# Fitting a nanobody to a tail assembly chaperone

A helical protein surface that mixes methionines and aromatic rings with acidic and basic side chains poses an awkward chemical problem. A partner must shield the apolar groups from water without burying a charge that has nothing to pair with. Here the target is a tail assembly chaperone, possibly one domain of it, and the binder is a nanobody. Every verdict on binding comes from a prediction of the interface, and the structures too are computed, not measured.

Target sequence: MVRTITVDGKEVTFRASAAIPRMYRMKFRRDIMQDMREIDQATRGRSIPPRLLEAFENMAFLMAKHADPKGVPDTVEAWLDGFETFSIYEIFPIIAELWAVNMETVADSKKKFAAANGK

Starting nanobody: QVQLVESGGGLVQAGGSLRLSCAASGSVFNIFVMGWYRQAPGKQREVVATSIFTFNKKYADSVKGRFTISRDNDKNTVDLQMNNLKPEDTADYYCRAVRMDGDDDPEDYWGQGTQVTVSS

This is the structural model for those sequences.
């Protein structure tokens, strides 16, 4: 699943796939689902802890790098340096939706395959 | 394992309102999508509304402006407020939750359904 949006006047493409959870764990040593849940809860609160801002940035970077391996720099820091503003409130819903739609498609395909084969 | 229990269905006149509620229990920690689907007799099950966590909500075109999904992660519930109901909204309404644990493939769970009948 691929989505292009405008971030800080620049077009940025994000890609989600079944590989993202493993890539996130291997690169950042964290669980992507736990981090997404905590970010969601924090964005409804008064402030967002720095560790969750970092988690958000890592997710966005991973999905951008996954979409454009040659165009996105090798580090989160180098990538973020290209933006003057990088809003969690604007960007996180988009990457979370992209992720969720991809995972719902996998779940639906598994169920349809089982039904077609008699279970 | 996740269990989903719907409530709030019933008979209502066209133009009326109903509120459906779905409570999730069991291994609810890693649920990231909750939503409402419906199936009218002789038709395929279709999406009505979904909530990715609590902030990202999507609606079928046929219900936009009339239905509102709301989610409470503290109570592990998802509600569907249905206003200005039409006879074509008559269906069995199902709650769905999608859960993922670590690197595992996502699993979905369904409630038993609740019947909504809209009379003209």
């Amino acid at each position: 699943m691929v989505r292009t949006i405008t971030v800080d006047g620049k077009e940025v493409t994000f890609r989600a796939s079944a590989a993202i959870p493993r890539m996130y764990r291997m690169k950042f040593r964290r669980d992507i689902m736990q981090d997404m849940r905590e970010i969601d809860q924090a964005t409804r609160g008064r402030s967002i802890p720095p560790r969750l801002l970092e988690a958000f940035e890592n997710m966005a970077f991973l999905m951008a790098k996954h979409a454009d391996p040659k165009g996105v720099p090798d580090t989160v820091e180098a990538w973020l340096d290209g933006f003057e503003t990088f809003s969690i409130y604007e960007i996180f819903p988009i990457i979370a939706e992209l992720w969720a739609v991809n995972m719902e498609t996998v779940a639906d395909s598994k169920k349809k395959f089982a039904a077609a084969n008699g279970k | 394992q996740v269990q989903l229990v719907e409530s709030g269905g019933g008979l209502v006149q066209a133009g009326g309102s109903l509120r459906l509620s779905c409570a999730a229990s069991g291994s609810v920690f890693n649920i990231f999508v909750m939503g409402w689907y419906r199936q009218a007799p002789g038709k395929q099950r279709e999406v009505v509304a979904t909530s990715i966590f609590t902030f990202n909500k999507k609606y079928a075109d046929s219900v936009k402006g009339r239905f509102t999904i709301s989610r409470d992660n503290d109570k592990n519930t998802v509600d569907l407020q249905m206003n200005n109901l039409k006879p074509e909204d008559t269906a069995d309404y199902y709650c769905r939750a999608v859960r993922m644990d670590g690197d595992d493939d996502p699993e979905d769970y369904w409630g038993q359904g609740t019947q909504v009948t809209v009379s003209s």

Residues are numbered sequentially along each chain, not by an antibody scheme. All mutations are in the binder, whose variable loops are CDR1, CDR2 and CDR3.

## 1. I52→E + D103→H

The starting design has no reliable placement on the target, so neither I52 in CDR2 nor D103 in CDR3 has known partners. Set against it, the I52→E + D103→H mutant is predicted to be a weaker binder. Its placement is also uncertain, leaving no contacts to explain the loss, and both mutations are dropped.

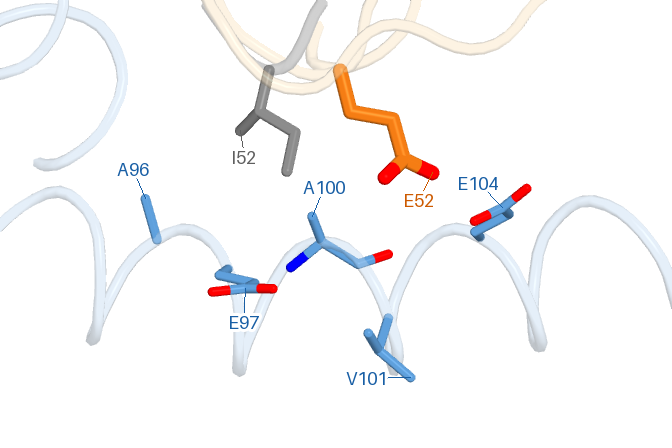
I52→E beside target A96, E97, A100, V101 and E104, with the old side chain gray, the new one orange and target residues blue. Each close-up shows one of several predicted models, with close polar atoms joined by dashes; the text follows the consensus of the predictions, so the two can differ.

## 2. T54→S

This mutation removes a methyl group and keeps the hydroxyl at a CDR2 position whose contacts are unknown. If T54→S is made, binding is likely to be comparable. The complex remains ill defined, and the starting design is retained.

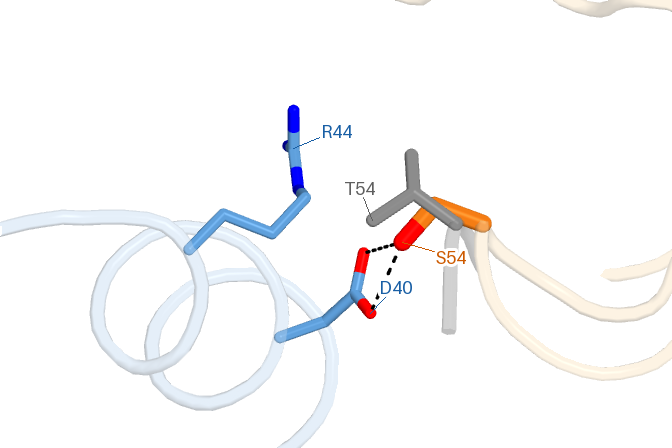
T54→S with target D40 and R44.

## 3. I52→N + F53→H

Two adjacent hydrophobic residues in CDR2, neither with established partners, become polar. The computation gives weaker binding, again without a trustworthy arrangement of the two proteins. Lost apolar surface may be responsible, but no contacts confirm it. The pair is discarded.

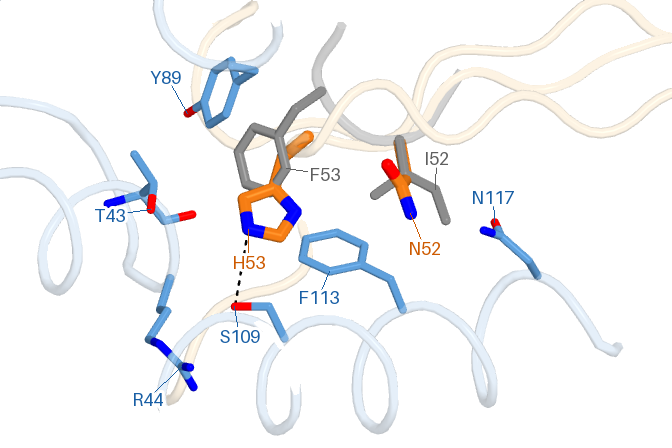
I52→N + F53→H, with the old binder laid onto the new pose, near target T43, R44, Y89, S109, F113 and N117.

## 4. N56→S

A small hydroxyl side chain replaces the amide of CDR2's N56, which has no assignable contacts. Set against the starting design, the N56→S mutant is a stronger binder in the prediction and becomes the best design so far. A credible complex now emerges, with binder S56 just grazing target E97. So light a contact hardly explains the gain; the smaller residue may simply let the loop settle.

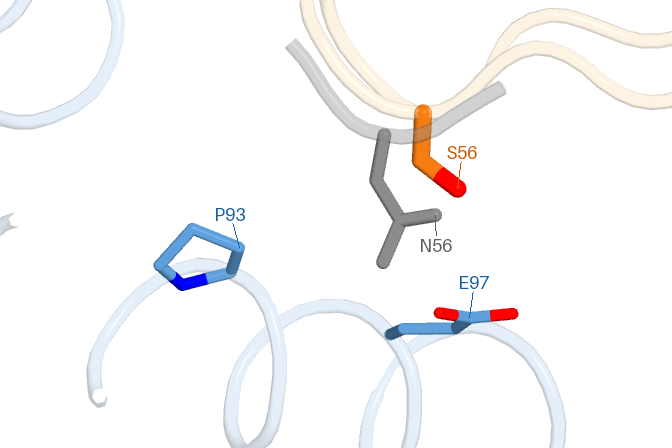
N56→S with target P93 and E97.

## 5. F29→T + T54→S

Binder F29, in CDR1, rests against target Q34 and R37 and hydrogen-bonds to R37 through its backbone. Binder T54 packs against target D40 and hydrogen-bonds to it, including through the backbone. With both mutations made, binding is predicted to be better, and both are kept.

The smaller residues give up that packing but preserve the hydrogen bonds. New ones join binder N30 to target R37 and binder S56 to target E97. Binder F53 shifts from target R37 toward A96, while binder I52 and F55 lose touch with target A100 and F92, respectively. The loops seem to reseat, though neither mutation can be credited alone.

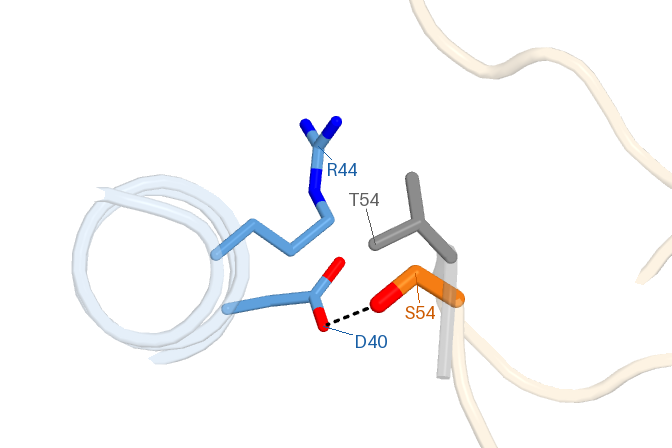
T54→S with target D40 and R44.

## 6. F32→V + R96→Q

The ring of CDR1's F32 lies on an apolar patch formed by target M33, W99, A100 and M103. Binder R96, in CDR3, forms a salt bridge with target E104. The computed result is much weaker binding, and the complex can no longer be placed reliably. Valine probably covers too little of the patch, and glutamine cannot supply an ion pair; either could account for the loss. Neither is kept.

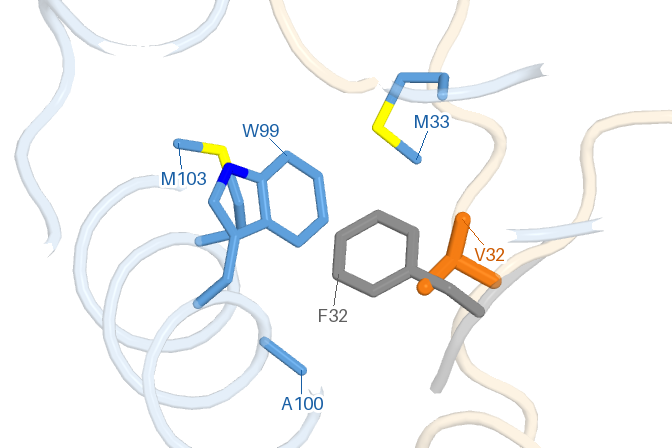
F32→V with target M33, W99, A100 and M103.

## 7. T29→Y + G102→D

Both old residues hydrogen-bond through their backbones, binder T29 to target R37 and CDR3's G102 to target D31. Set against the best design so far, the double mutant is predicted to be an equivalent binder and is not adopted.

Binder Y29 keeps its bond and adds packing on target R37, and CDR2 regains contact with target R37, F92 and A100. Binder D102, however, has no lasting partner, perhaps because target D31 repels it, and binder D103 loses a salt bridge to target R25. Gains and losses may cancel.

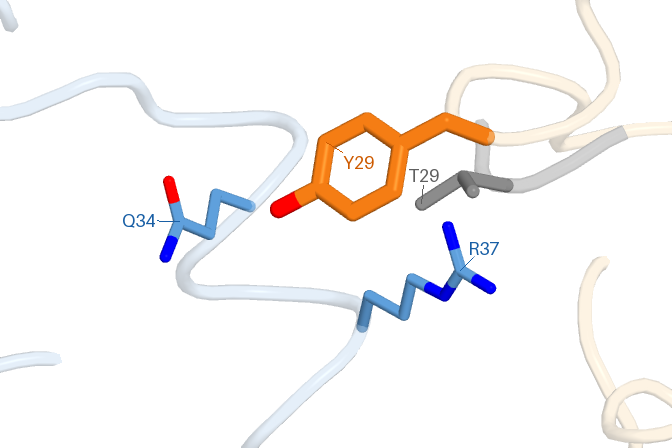
T29→Y with target Q34 and R37.

## 8. G102→Y + P106→S

In CDR3, G102 makes its backbone bond to target D31, and P106 nestles against target M103, V106 and A107. If both mutations are made, binding is likely to be far poorer, so the pair is rejected. No dependable complex remains. Serine lacks proline's apolar ring and rigidity, while tyrosine restricts a backbone that glycine leaves free, so either may disturb the loop.

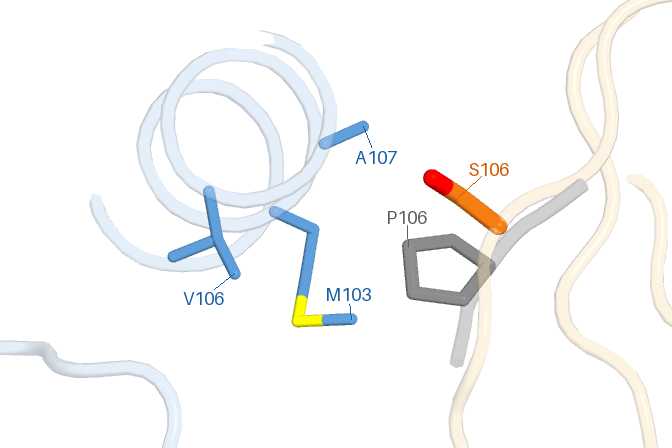
P106→S with target M103, V106 and A107.

## 9. S56→N

Binder S56 touches and hydrogen-bonds to target E97, and this mutation restores the original asparagine. The computation gives weaker binding, and serine stays.

Binder N56 still bonds to target E97, and it also packs on target P93 and bonds to its backbone. CDR2 regains contact with target R37, F92 and A100, but binder F53 leaves target W99. The larger residue may nudge that ring from a better seat. As in mutant 4, the prediction prefers serine, despite the bonds asparagine can offer.

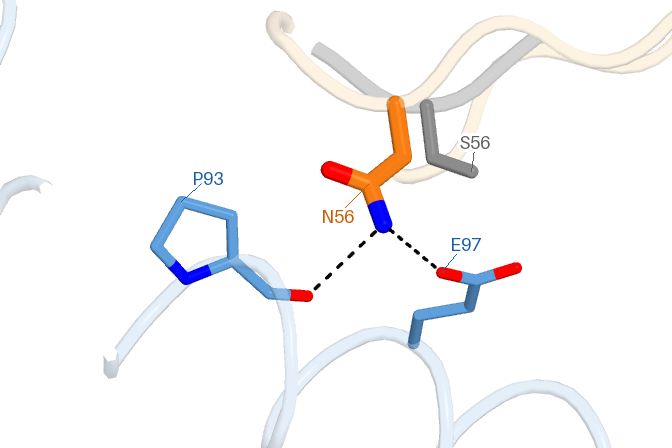
S56→N with target P93 and E97.

## 10. F32→Y + M100→F

Binder F32 covers target M33, W99, A100 and M103, and next to it CDR3's M100 touches target P21, W99 and M103. Set against the best design so far, this mutant is predicted to be a much weaker binder, with no reliable placement. A hydroxyl may be costly to bury here, or a rigid ring may not fit where methionine bends. The two effects cannot be separated, and both mutations are dropped.

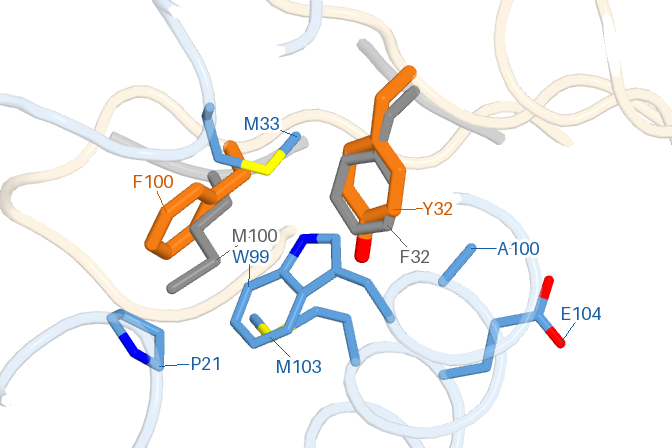
F32→Y + M100→F with target P21, M33, W99, A100, M103 and E104.

## 11. V98→L

Binder V98, in CDR3, only brushes target E104 and A107. If V98→L is made, binding is likely to be better, and the mutation is carried forward. Leucine packs against target M103 and E104, while binder D103 gains contact with target P21. The longer side chain probably fills a gap that valine leaves against the helix.

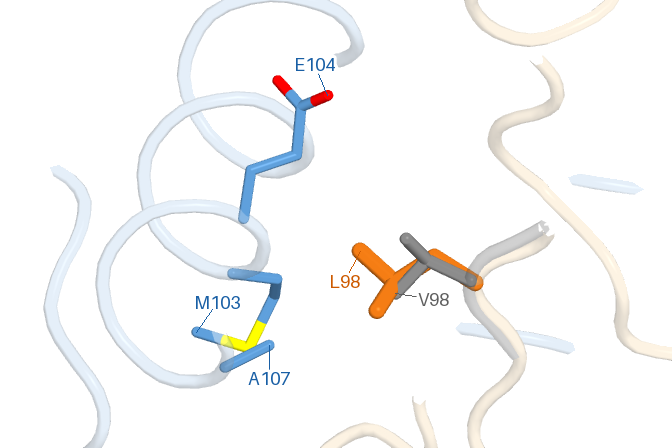
V98→L with target M103, E104 and A107.

## 12. F53→G + R96→D

Binder F53 sits among target M33, M36, D40, A96 and W99, and binder R96 now pairs with target D108. The computed outcome is far weaker binding, with no credible complex, and the pair is discarded. Glycine removes a well-surrounded ring, and aspartate brings negative charge toward an acidic stretch of helix. Both are plausible causes.

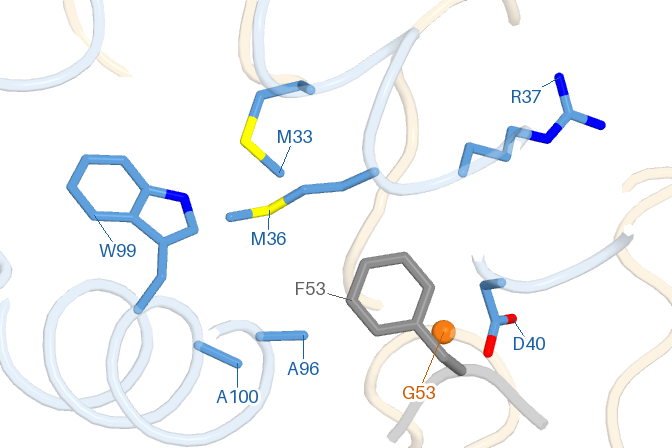
F53→G with target M33, M36, R37, D40, A96, W99 and A100.

## 13. V33→L + M100→L

Binder V33, in CDR1, leans on target E104, and binder M100 on target P21, W99 and M103. The double mutant is predicted to be a stronger binder and becomes the best design so far.

Binder L33 still packs on target E104, which gains a hydrogen bond from the nanobody's framework residue Y37. Binder L100 keeps target P21 and W99 but trades M103 for M33, and binder K58 stops packing on target E97. A better setting for the E104 carboxylate may help, though the two leucines' contributions are unresolved.

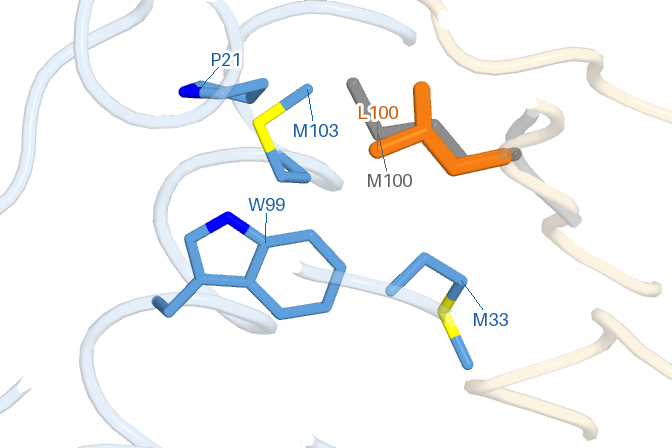
M100→L with target P21, M33, W99 and M103.

## 14. K57→T + L100→M

Binder K57, in CDR2, has no persistent partner, while binder L100 touches target P21, M33 and W99. With both mutations made, binding is expected to be better, and both are kept.

Binder T57 also makes no steady contact. The restored methionine holds all of leucine's partners and recovers target M103, perhaps through its flexible reach. Binder D108 gains packing on target A107, although binder D101 comes close to the like-charged target D31. An indirect benefit from threonine cannot be excluded.

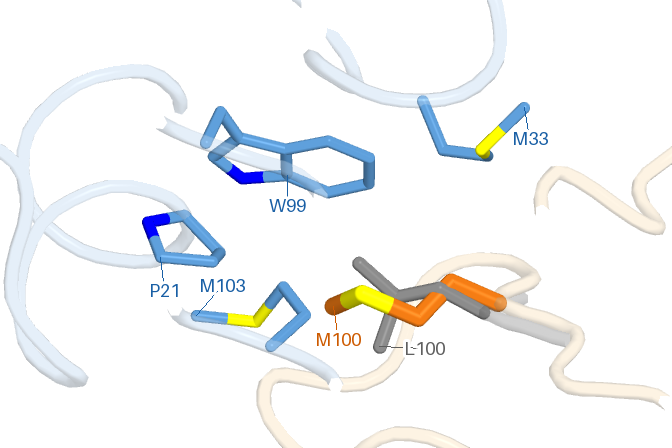
L100→M with target P21, M33, W99 and M103.

## 15. D105→L

Binder D105, in CDR3, packs against target K110 and forms a salt bridge with it. The computation gives weaker binding for D105→L, so aspartate stays. Leucine retains the packing but cannot pair with the charge, and binder D104 also loses its salt bridge to target R25. This edge of the site appears to need charge complementarity more than apolar surface.

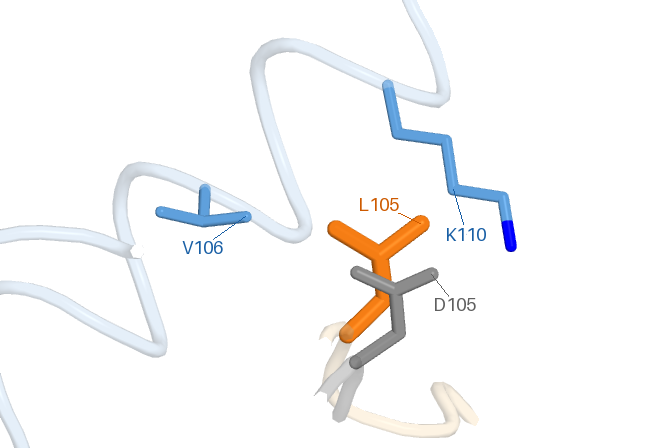
D105→L with target V106 and K110.

## 16. I52→Y + R96→Y

Binder I52 lies against target E97 and A100, and binder R96 forms salt bridges with target E104 and D108. Set against the best design so far, this mutant is predicted to be a far weaker binder and is rejected.

Binder Y52 packs on target A100, V101 and E104 and hydrogen-bonds to E104, but binder Y96 only skims target A107 and D108. The arginine's bridges vanish, as do the links from binder Y37 to target E104 and binder K58 to target E97. Small gains in CDR1 and CDR3 apparently cannot repay these losses, though either tyrosine may be at fault.

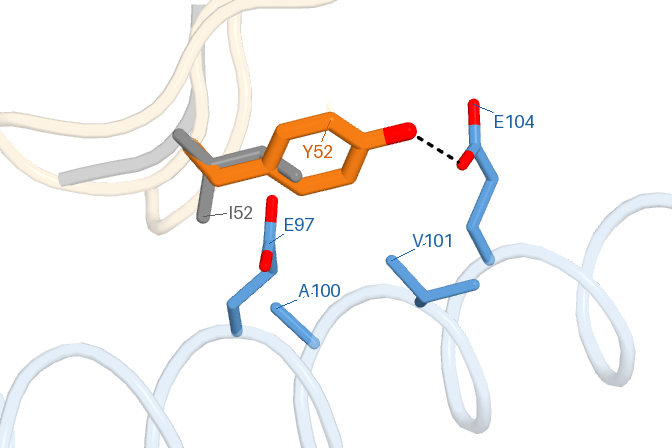
I52→Y with target E97, A100, V101 and E104.

## What the predictions favor

The overall best is mutant 14, which carries F29→T + V33→L + T54→S + N56→S + K57→T + V98→L. It has a confidently modelled interface and is predicted to bind far better than the starting design.

Final nanobody: QVQLVESGGGLVQAGGSLRLSCAASGSVTNIFLMGWYRQAPGKQREVVATSIFSFSTKYADSVKGRFTISRDNDKNTVDLQMNNLKPEDTADYYCRALRMDGDDDPEDYWGQGTQVTVSS

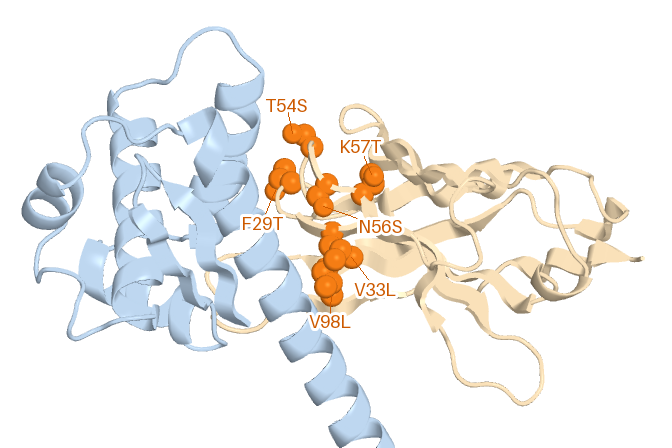
The final complex, with the target pale blue, the binder pale orange and side chains that differ from the start as orange spheres.

The predictions favor close apolar cover of the patch around target M33, W99, A100 and M103. Binder F32 and F53 supply rings, M100 a flexible chain, and I52 and P106 compact flanking surfaces. At binder position 98, leucine is preferred to valine.

Around that core, they favor matched polar groups. Small hydroxyl residues at binder 54 and 56 meet target D40 and E97. Binder R96 and K58 offer positive charge to target E104, D108 and E97, while binder D104 and D105 offer negative charge to target R25 and K110.

The predictions argue against asparagine at binder 56 and an apolar replacement for binder D105. They also discourage replacing binder F32, F53, R96 or P106, although these were changed only in pairs, which leaves each one's importance an inference.